Student: The target is a DUF2442 domain-containing protein from the Bacteroidota/Chlorobiota group, and the binder is an antibody Fv. What chemical problem does the site pose?

Tutor: It mixes oily side chains with acidic ones and exposed backbone. A binder has to cover the nonpolar parts without leaving polar groups cut off from water and unpaired. All the structures and outcomes here are computed predictions, untested by experiment.

Student: The target sequence is: MSKLLNTEITIVKYKIVPSKFGGNRLDLQIKLNGELRVTWTSSEVLIGMIKDIPAEGFPFSTIIKKVNDQHYEFT

The starting design is: VH: EVQLQQSGAELVKAGASVKLSCPASGLHFTYGDMHWVKQRPEQGLEWIGRIRPRYDDTKFDPKFQGKATITADTSSNTAYLQLSSLTSEDTAVYYCARAIVKYLEYWGQGTTLTVSS VL: DIQMTQSSSSFSVSLGDRVTITCKATEDISNKLAWYQQKPGSAPRLLISGASILMTGVPSRFSGSGSGKDYTLSITSLQTEDVATYYCQQYYSDGYTFGGGTKLEIK

Structure prediction before any mutation:
């Protein structure tokens, strides 16, 4: 995830997977420079944001930023 | 299912104020932004401003500074638009809209405001 | 302020036409552009984000292109349900702006 910060990417689809000790992992299929890649995060904010995006809202382009040195957001 | 169920039509006298509401359901209210958009009869869309409920942070188009106030109540998942010193130029449909990323993914049905003299 | 100009307020079109709607920004908006469709009596509908990313469920006859200040929405093989007003909108700055709209009308 950190290597993708402040870089424009396209989110193609996602999956939410239970993590080992409470909470969830967000797996993302992304497109970067025309290539499909997979990345993941445990960010509660990104998980909450992406769950609110309708199926019609995919794919979407975004820049993931760390806000106020606290959490990640799609921007 | 995400729903933005805006308050009903308003008829208000010039010089008064009005507060329009946009209750949201089916979403994580603090994980996105609430926007307000004006559309006068037979006219285009005008962005009024938005609130980031997570940060209680607002931004307005300069044309609406001093005219519009946007607030949010995280306990009721509701955004509000208040318009002051109403004139006939304020007669319009007012939409609330939800941005998860930046663009406006969900739209309310609109609230018609009519300002009478 | 970033202003958005749609040079044509309306087009007279025929079914099956290819239609191109233009949108010009006053400064480089780095493809942070959305297109919305609005039919009478209804709220706008998001069609395209990122200048060229077609939202799922939008017919493939719609496409978006452009860069910098100059952007286009294209409709190939126009259908009756495509008769609407189309708005561009920049989300590059913290203060959003819409274009003036382009209304499609059947000849």
């Amino acid at each position: 995830m950190s290597k993708l910060l402040n870089t424009e990417i396209t989110i193609v689809k996602y999956k939410i997977v239970p993590s080992k000790f409470g909470g969830n992992r967000l797996d993302l299929q992304i497109k970067l420079n025309g290539e499909l890649r997979v990345t993941w995060t445990s960010s509660e904010v990104l998980i909450g944001m992406i769950k609110d995006i309708p199926a019609e809202g995919f794919p979407f382009s975004t820049i993931i930023k760390k806000v106020n040195d606290q959490h990640y957001e799609f921007t | 299912e995400v729903q933005l169920q805006q308050s009903g039509a308003e008829l208000v006298k010039a010089g008064a104020s009005v507060k329009l509401s946009c209750p949201a359901s089916g979403l994580h209210f603090t994980y996105g932004d609430m926007h307000w958009v004006k559309q006068r009869p037979e006219q285009g869309l005008e962005w009024i401003g938005r609130i980031r409920p997570r940060y209680d942070d607002t931004k307005f188009d300069p044309k609406f500074q001093g005219k519009a106030t946007i607030t949010a109540d995280t306990s009721s998942n509701t955004a509000y638009l208040q318009l002051s010193s109403l004139t006939s130029e304020d007669t319009a449909v007012y939409y609330c809209a939800r941005a998860i990323v930046k663009y406006l993914e969900y739209w309310g049905q609109g609230t018609t405001l009519t300002v009478s003299s | 302020d970033i202003q958005m100009t749609q040079s044509s307020s309306s087009f007279s079109v025929s079914l099956g036409d290819r239609v191109t709607i233009t949108c010009k920004a006053t400064e480089d908006i780095s493809n942070k552009l959305a297109w919305y469709q609005q039919k009478p009596g209804s709220a706008p509908r998001l069609l395209i984000s990122g200048a060229s990313i077609l939202m799922t469920g939008v017919p493939s006859r719609f496409s978006g292109s452009g860069s910098g200040k100059d952007y286009t929405l294209s409709i190939t093989s126009l259908q009756t349900e495509d008769v609407a007003t189309y708005y561009c909108q920049q989300y590059y700055s913290d203060g959003y702006t819409f274009g003036g709209g382009t209304k499609l009308e059947i000849k």

Numbering runs sequentially along each chain, without an antibody scheme. Does the heavy E105L variant represent an improvement in binding?

Tutor: Yes, a predicted improvement, and it becomes the parent. Heavy Glu105, in CDR-H3, has no lasting contact with the target, whereas leucine rests against target Ile53 and Pro54. Those nonpolar residues plausibly suit a hydrocarbon better than a carboxylate. Heavy Val101 also reaches target Ile53 and heavy Tyr103 hydrogen-bonds to the target Gly57 backbone, though light Thr56 loses its backbone bond to target Glu56.

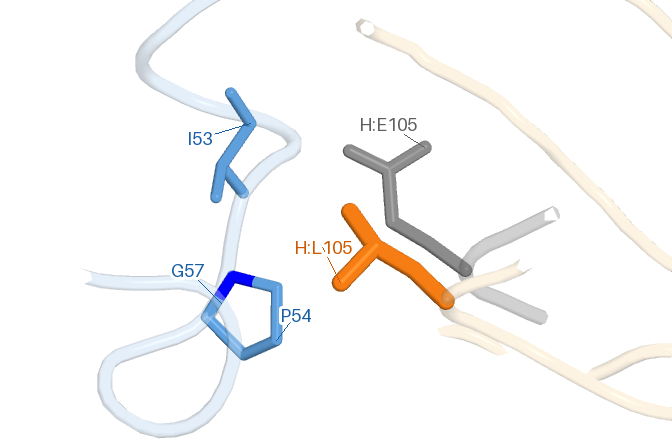
Heavy E105L beside target Ile53, Pro54 and Gly57, with the old side chain gray, the new one orange and target residues blue. Only one of the repeated predictions is pictured each time, with dashes for its possible hydrogen bonds; a bond that most other predictions lack is treated as absent in the text.

Student: How would light M55Q change the interaction?

Tutor: It likely wouldn't change it, by the prediction, so the parent stays. In CDR-L2, methionine lies against target Gly57. Glutamine instead touches target Glu56 and hydrogen-bonds to its backbone, apparently an even exchange.

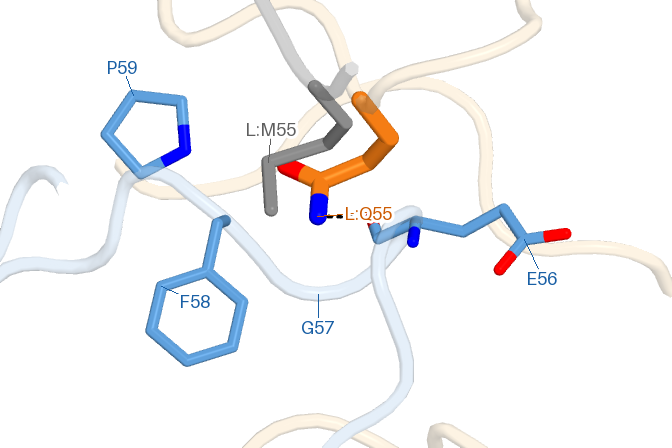
Light M55Q with target Glu56, Gly57, Phe58 and Pro59.

Student: Can I order heavy L105P without worrying about losing binding?

Tutor: Yes, predicted binding holds steady, though without a gain the parent keeps leucine. Proline retains target Pro54 but gives up target Ile53. Elsewhere, light Met55 gains target Glu56 and heavy Arg54 loses target His71. Since proline and leucine both outdo glutamate, being nonpolar here may matter more than exact shape.

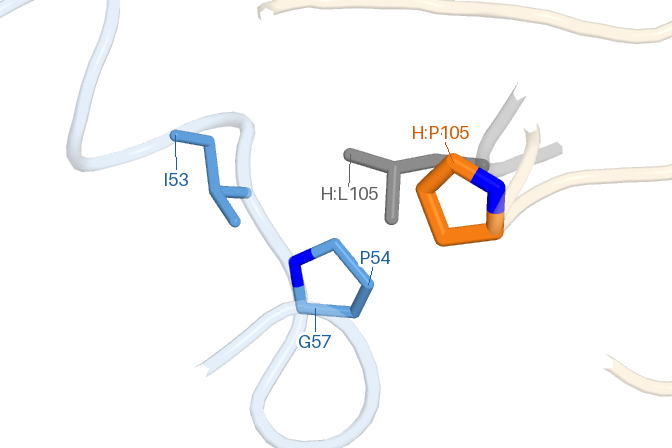
Heavy L105P with target Ile53, Pro54 and Gly57.

Student: Tighter or looser binding after heavy Y31H?

Tutor: Looser, in the model. This CDR-H1 tyrosine covers Val45, Gly48 and Met49 on a target helix, and histidine keeps only the latter two. The smaller, more polar ring probably makes a poorer cover for that surface. Heavy Arg54 also leaves target His71, and a new salt bridge from heavy Arg52 to target Glu73 doesn't make up the difference.

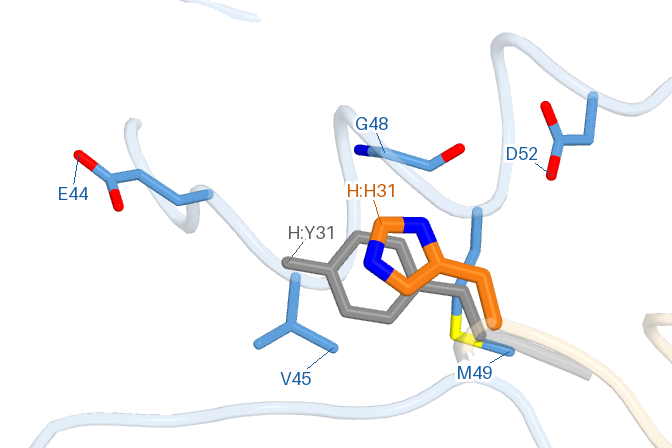
Heavy Y31H with target Glu44, Val45, Gly48, Met49 and Asp52.

Student: True or false: heavy L27A would boost affinity.

Tutor: False; predicted affinity stays level, and the parent is unchanged. Leucine and alanine alike only graze target Asp52 from CDR-H1, so trimming the side chain presumably removes little that matters. Heavy Arg54 again loses target His71, at no evident cost.

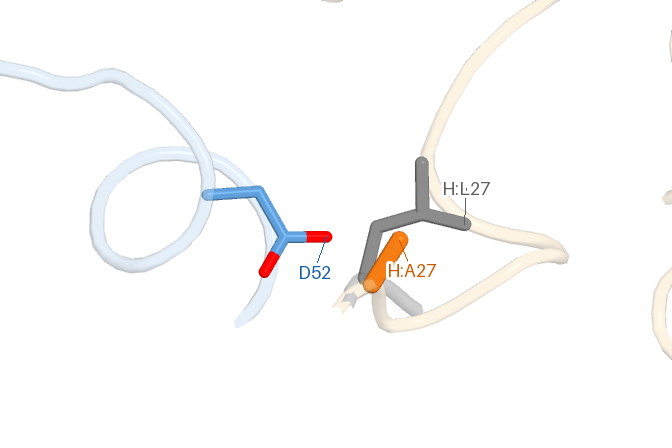
Heavy L27A near target Asp52.

Student: Up, down or flat: binding after light G95V?

Tutor: Flat, as computed, so glycine stays. Neither residue at this CDR-L3 position makes sustained contact with the target, and the added bulk seems to have nothing there to engage.

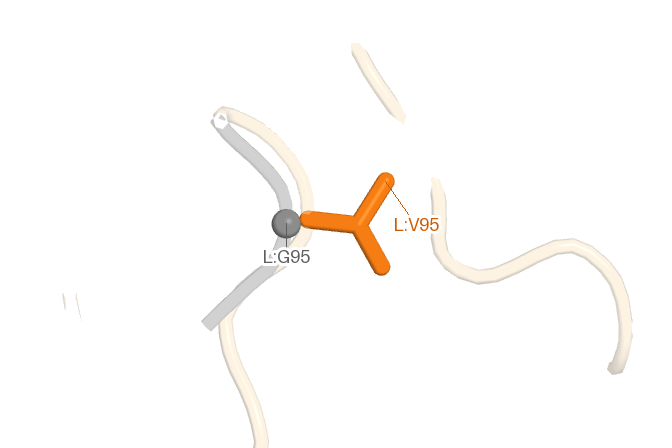
Light G95V, with no target residue close enough to be drawn.

Student: Is the light I53L variant an improvement?

Tutor: Yes, it is predicted to bind better, and it is the new parent, alongside heavy E105L. In the outgoing parent, this CDR-L2 isoleucine meets only target Pro59. Leucine keeps that and adds target Thr10 and Phe60. The two side chains are the same size, so shape is the likely reason: leucine branches farther from the backbone, which may let it settle against those strand residues.

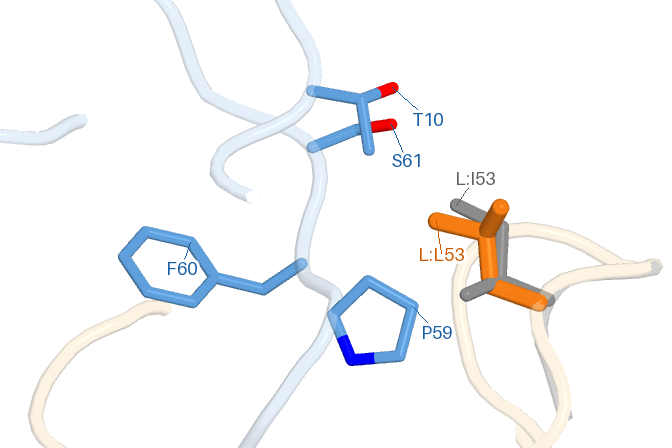
Light I53L with target Thr10, Pro59, Phe60 and Ser61.

Student: What would light L54F do to the interaction?

Tutor: It would weaken it, according to the prediction. Leucine at this CDR-L2 position just brushes target Phe58 and Pro59, and phenylalanine brushes only Pro59. Light Met55 picks up target Glu56, while heavy Leu105 loses its hold on target Gly57. The larger ring may disturb its neighbors, but the direct contacts explain little.

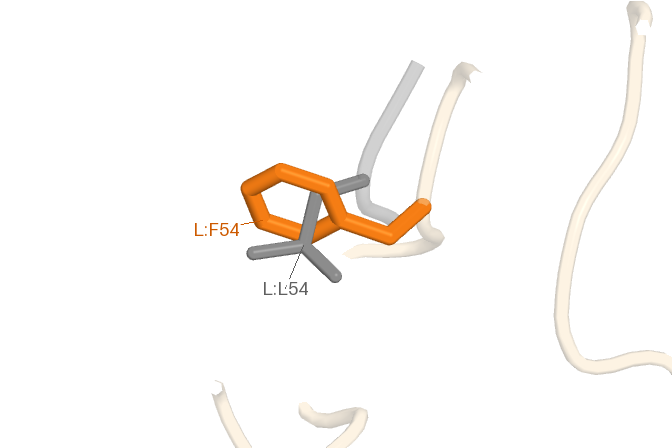
Light L54F, with no target residue near enough to be shown.

Student: Is light L54P safe to order?

Tutor: No, modelled binding drops. Proline skims target Phe58 and Pro59 just as leucine does, so the contacts don't account for it. Proline restricts the backbone and lacks an amide hydrogen, which could unsettle the loop.

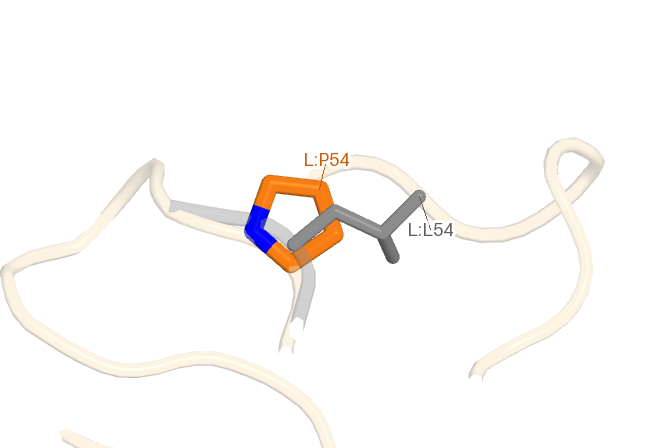
Light L54P, with no target residue within drawing range.

Student: Tighter or looser after light L54A?

Tutor: Neither, really, in the prediction, and leucine remains. Alanine has the same faint contact with target Phe58 and Pro59. Taken together, the variants here suggest that leucine's bulk is dispensable, while a large ring or a constrained backbone is poorly tolerated.

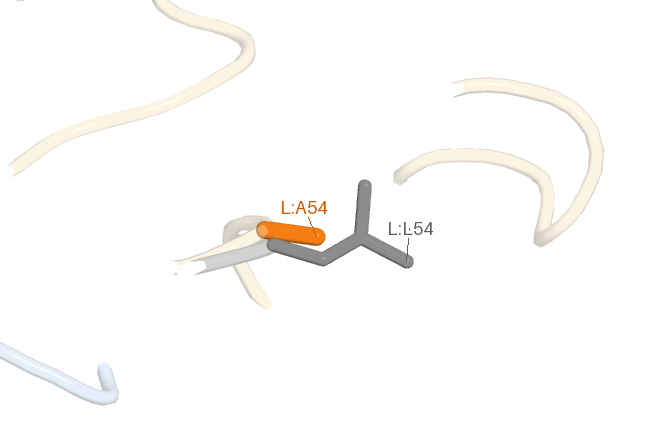
Light L54A, with no target residue close enough to appear.

Student: True or false: light M55Q would boost the affinity of the current parent.

Tutor: True, predicted affinity goes up, and the mutation is carried forward. Methionine now lies against target Gly57 and Phe58, whereas glutamine hydrogen-bonds to the backbone of target Glu56, Gly57 and Pro59. Its amide can both donate and accept hydrogen bonds, which suits exposed backbone. This same mutation makes no difference on the earlier parent, which lacks only light I53L, so that leucine may position the loop for glutamine to reach its partners.

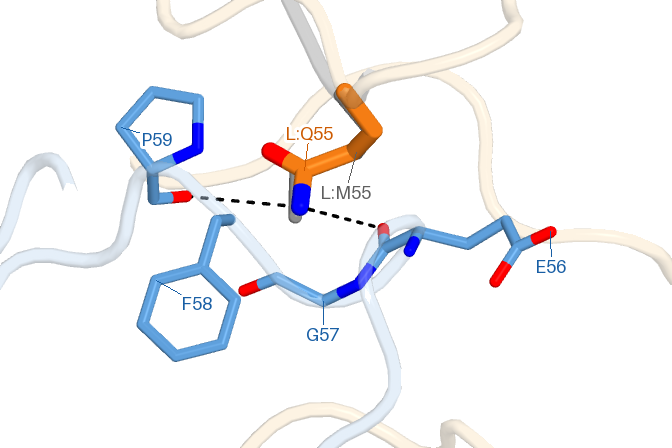
Light M55Q on the current parent, with target Glu56, Gly57, Phe58 and Pro59.

Student: Up, down or flat after heavy I100R?

Tutor: Down, and by a long way in the prediction. This CDR-H3 isoleucine nestles against target Met49, Asp52 and Ile53. With arginine, the model finds no reliable placement for the binder, so there are no new contacts to read. The aspartate might look like an invitation for a positive charge, but a long, charged side chain probably fits badly against the oily residues beside it.

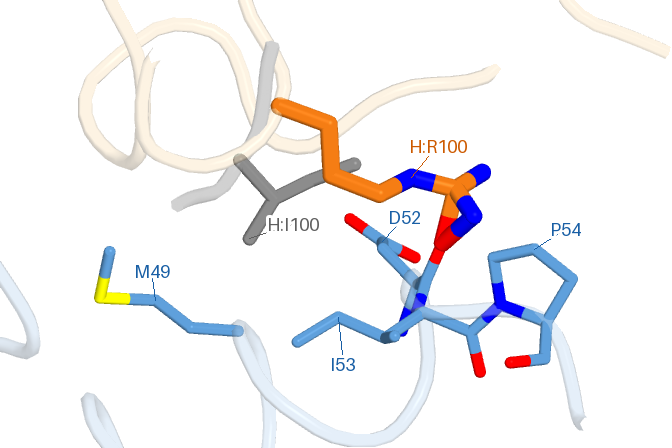
Heavy I100R with target Met49, Asp52, Ile53 and Pro54.

Student: Does light S49W improve binding?

Tutor: No, it is a large predicted regression. This framework serine hydrogen-bonds to the target Pro59 backbone. Tryptophan gives that up to lean on target Phe60, and the binder shifts. Heavy Ile100 loses target Met49 and heavy Tyr103 loses target Gly57, while CDR-H1 makes new contacts with target Glu44, Lys51 and Asp52. There seems to be too little room for so large a ring in the original arrangement.

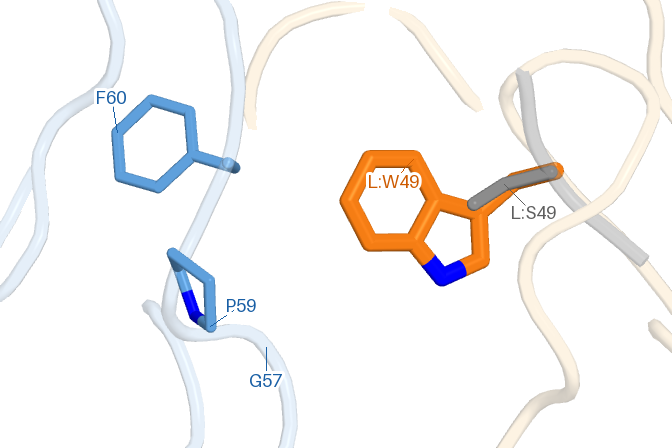
Light S49W with target Gly57, Pro59 and Phe60, the old binder overlaid on the new pose.

Student: How would heavy Y103L change the interaction?

Tutor: It would strengthen it, as modelled, and this variant becomes the parent. The CDR-H3 tyrosine hydrogen-bonds to the target Gly57 backbone and presses against Gly57 and Phe60, while leucine hardly reaches either. In addition, heavy Tyr31 loses target Val45, heavy Tyr55 its hydrogen bond to target Glu73, and heavy Ile100 its contact with target Met49. These losses don't explain a gain. Relief of crowding is possible, but that is a guess.

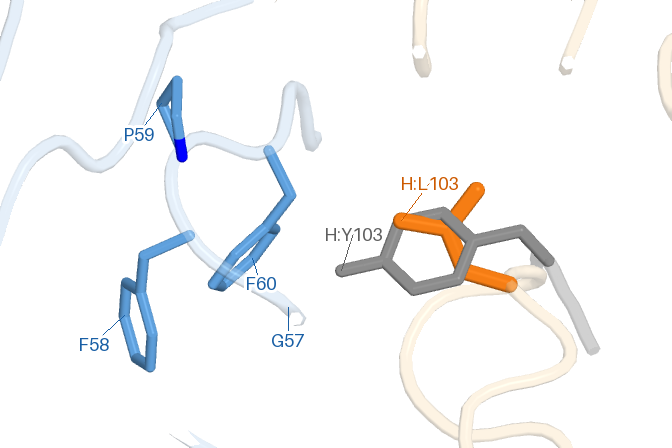
Heavy Y103L with target Gly57, Phe58, Pro59 and Phe60.

Student: Can I order light L53K without risking binding?

Tutor: No, binding is expected to fall sharply. Leucine's contacts with target Thr10, Pro59 and Phe60 give way to lysine hydrogen bonds with the backbone of target Gly57 and Pro59, and the binder moves. Heavy His28 leaves target Gly48 and heavy Leu105 leaves target Ile53, while CDR-H1 picks up target Glu44 and Lys51. The charged tip probably seeks polar partners and abandons the patch that leucine covers.

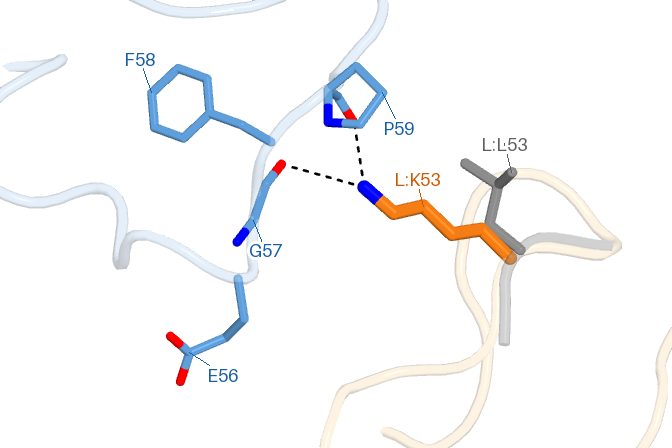
Light L53K with target Glu56, Gly57, Phe58 and Pro59, the old binder overlaid on the new pose.

Student: Which design comes out best overall?

Tutor: The one combining heavy E105L and Y103L with light I53L and M55Q. Its predicted binding is far better than the starting design's, and its interface is modelled with confidence.

Its sequence is: VH: EVQLQQSGAELVKAGASVKLSCPASGLHFTYGDMHWVKQRPEQGLEWIGRIRPRYDDTKFDPKFQGKATITADTSSNTAYLQLSSLTSEDTAVYYCARAIVKLLLYWGQGTTLTVSS VL: DIQMTQSSSSFSVSLGDRVTITCKATEDISNKLAWYQQKPGSAPRLLISGASLLQTGVPSRFSGSGSGKDYTLSITSLQTEDVATYYCQQYYSDGYTFGGGTKLEIK

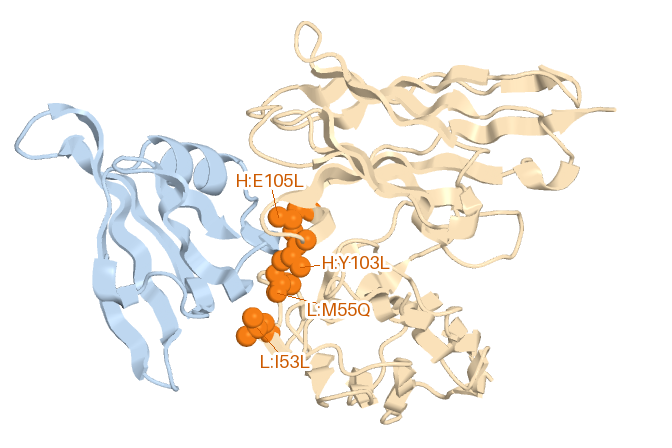
The final complex, with the target pale blue, the binder pale orange and side chains that differ from the start as orange spheres.

Student: So what does this target want from a binder?

Tutor: The predictions favor nonpolar side chains over the target's Ile53, Pro54 and Phe60, supplied by heavy Ile100, Val101 and Leu105 and light Leu53. They prefer tyrosine to histidine at heavy 31, against target Gly48 and Met49, and leucine to tyrosine at heavy 103, for unclear reasons.

Along the target backbone from Glu56 to Pro59, they favor neutral hydrogen-bonding groups: a small serine at light 49 and, with light Leu53 present, glutamine at light 55. Light Thr56 bonds to that stretch too. Heavy His28 and Tyr106 hydrogen-bond to target Asp52, and salt bridges join heavy Arg54 to target Glu73 and light Lys32 to target Glu8, though no variant tests these last five binder residues.

They disfavor the charged residues tried at heavy 100, heavy 105 and light 53, a bulky ring at light 49, and phenylalanine or proline at light 54. Heavy 27 and light 95 appear to offer little either way.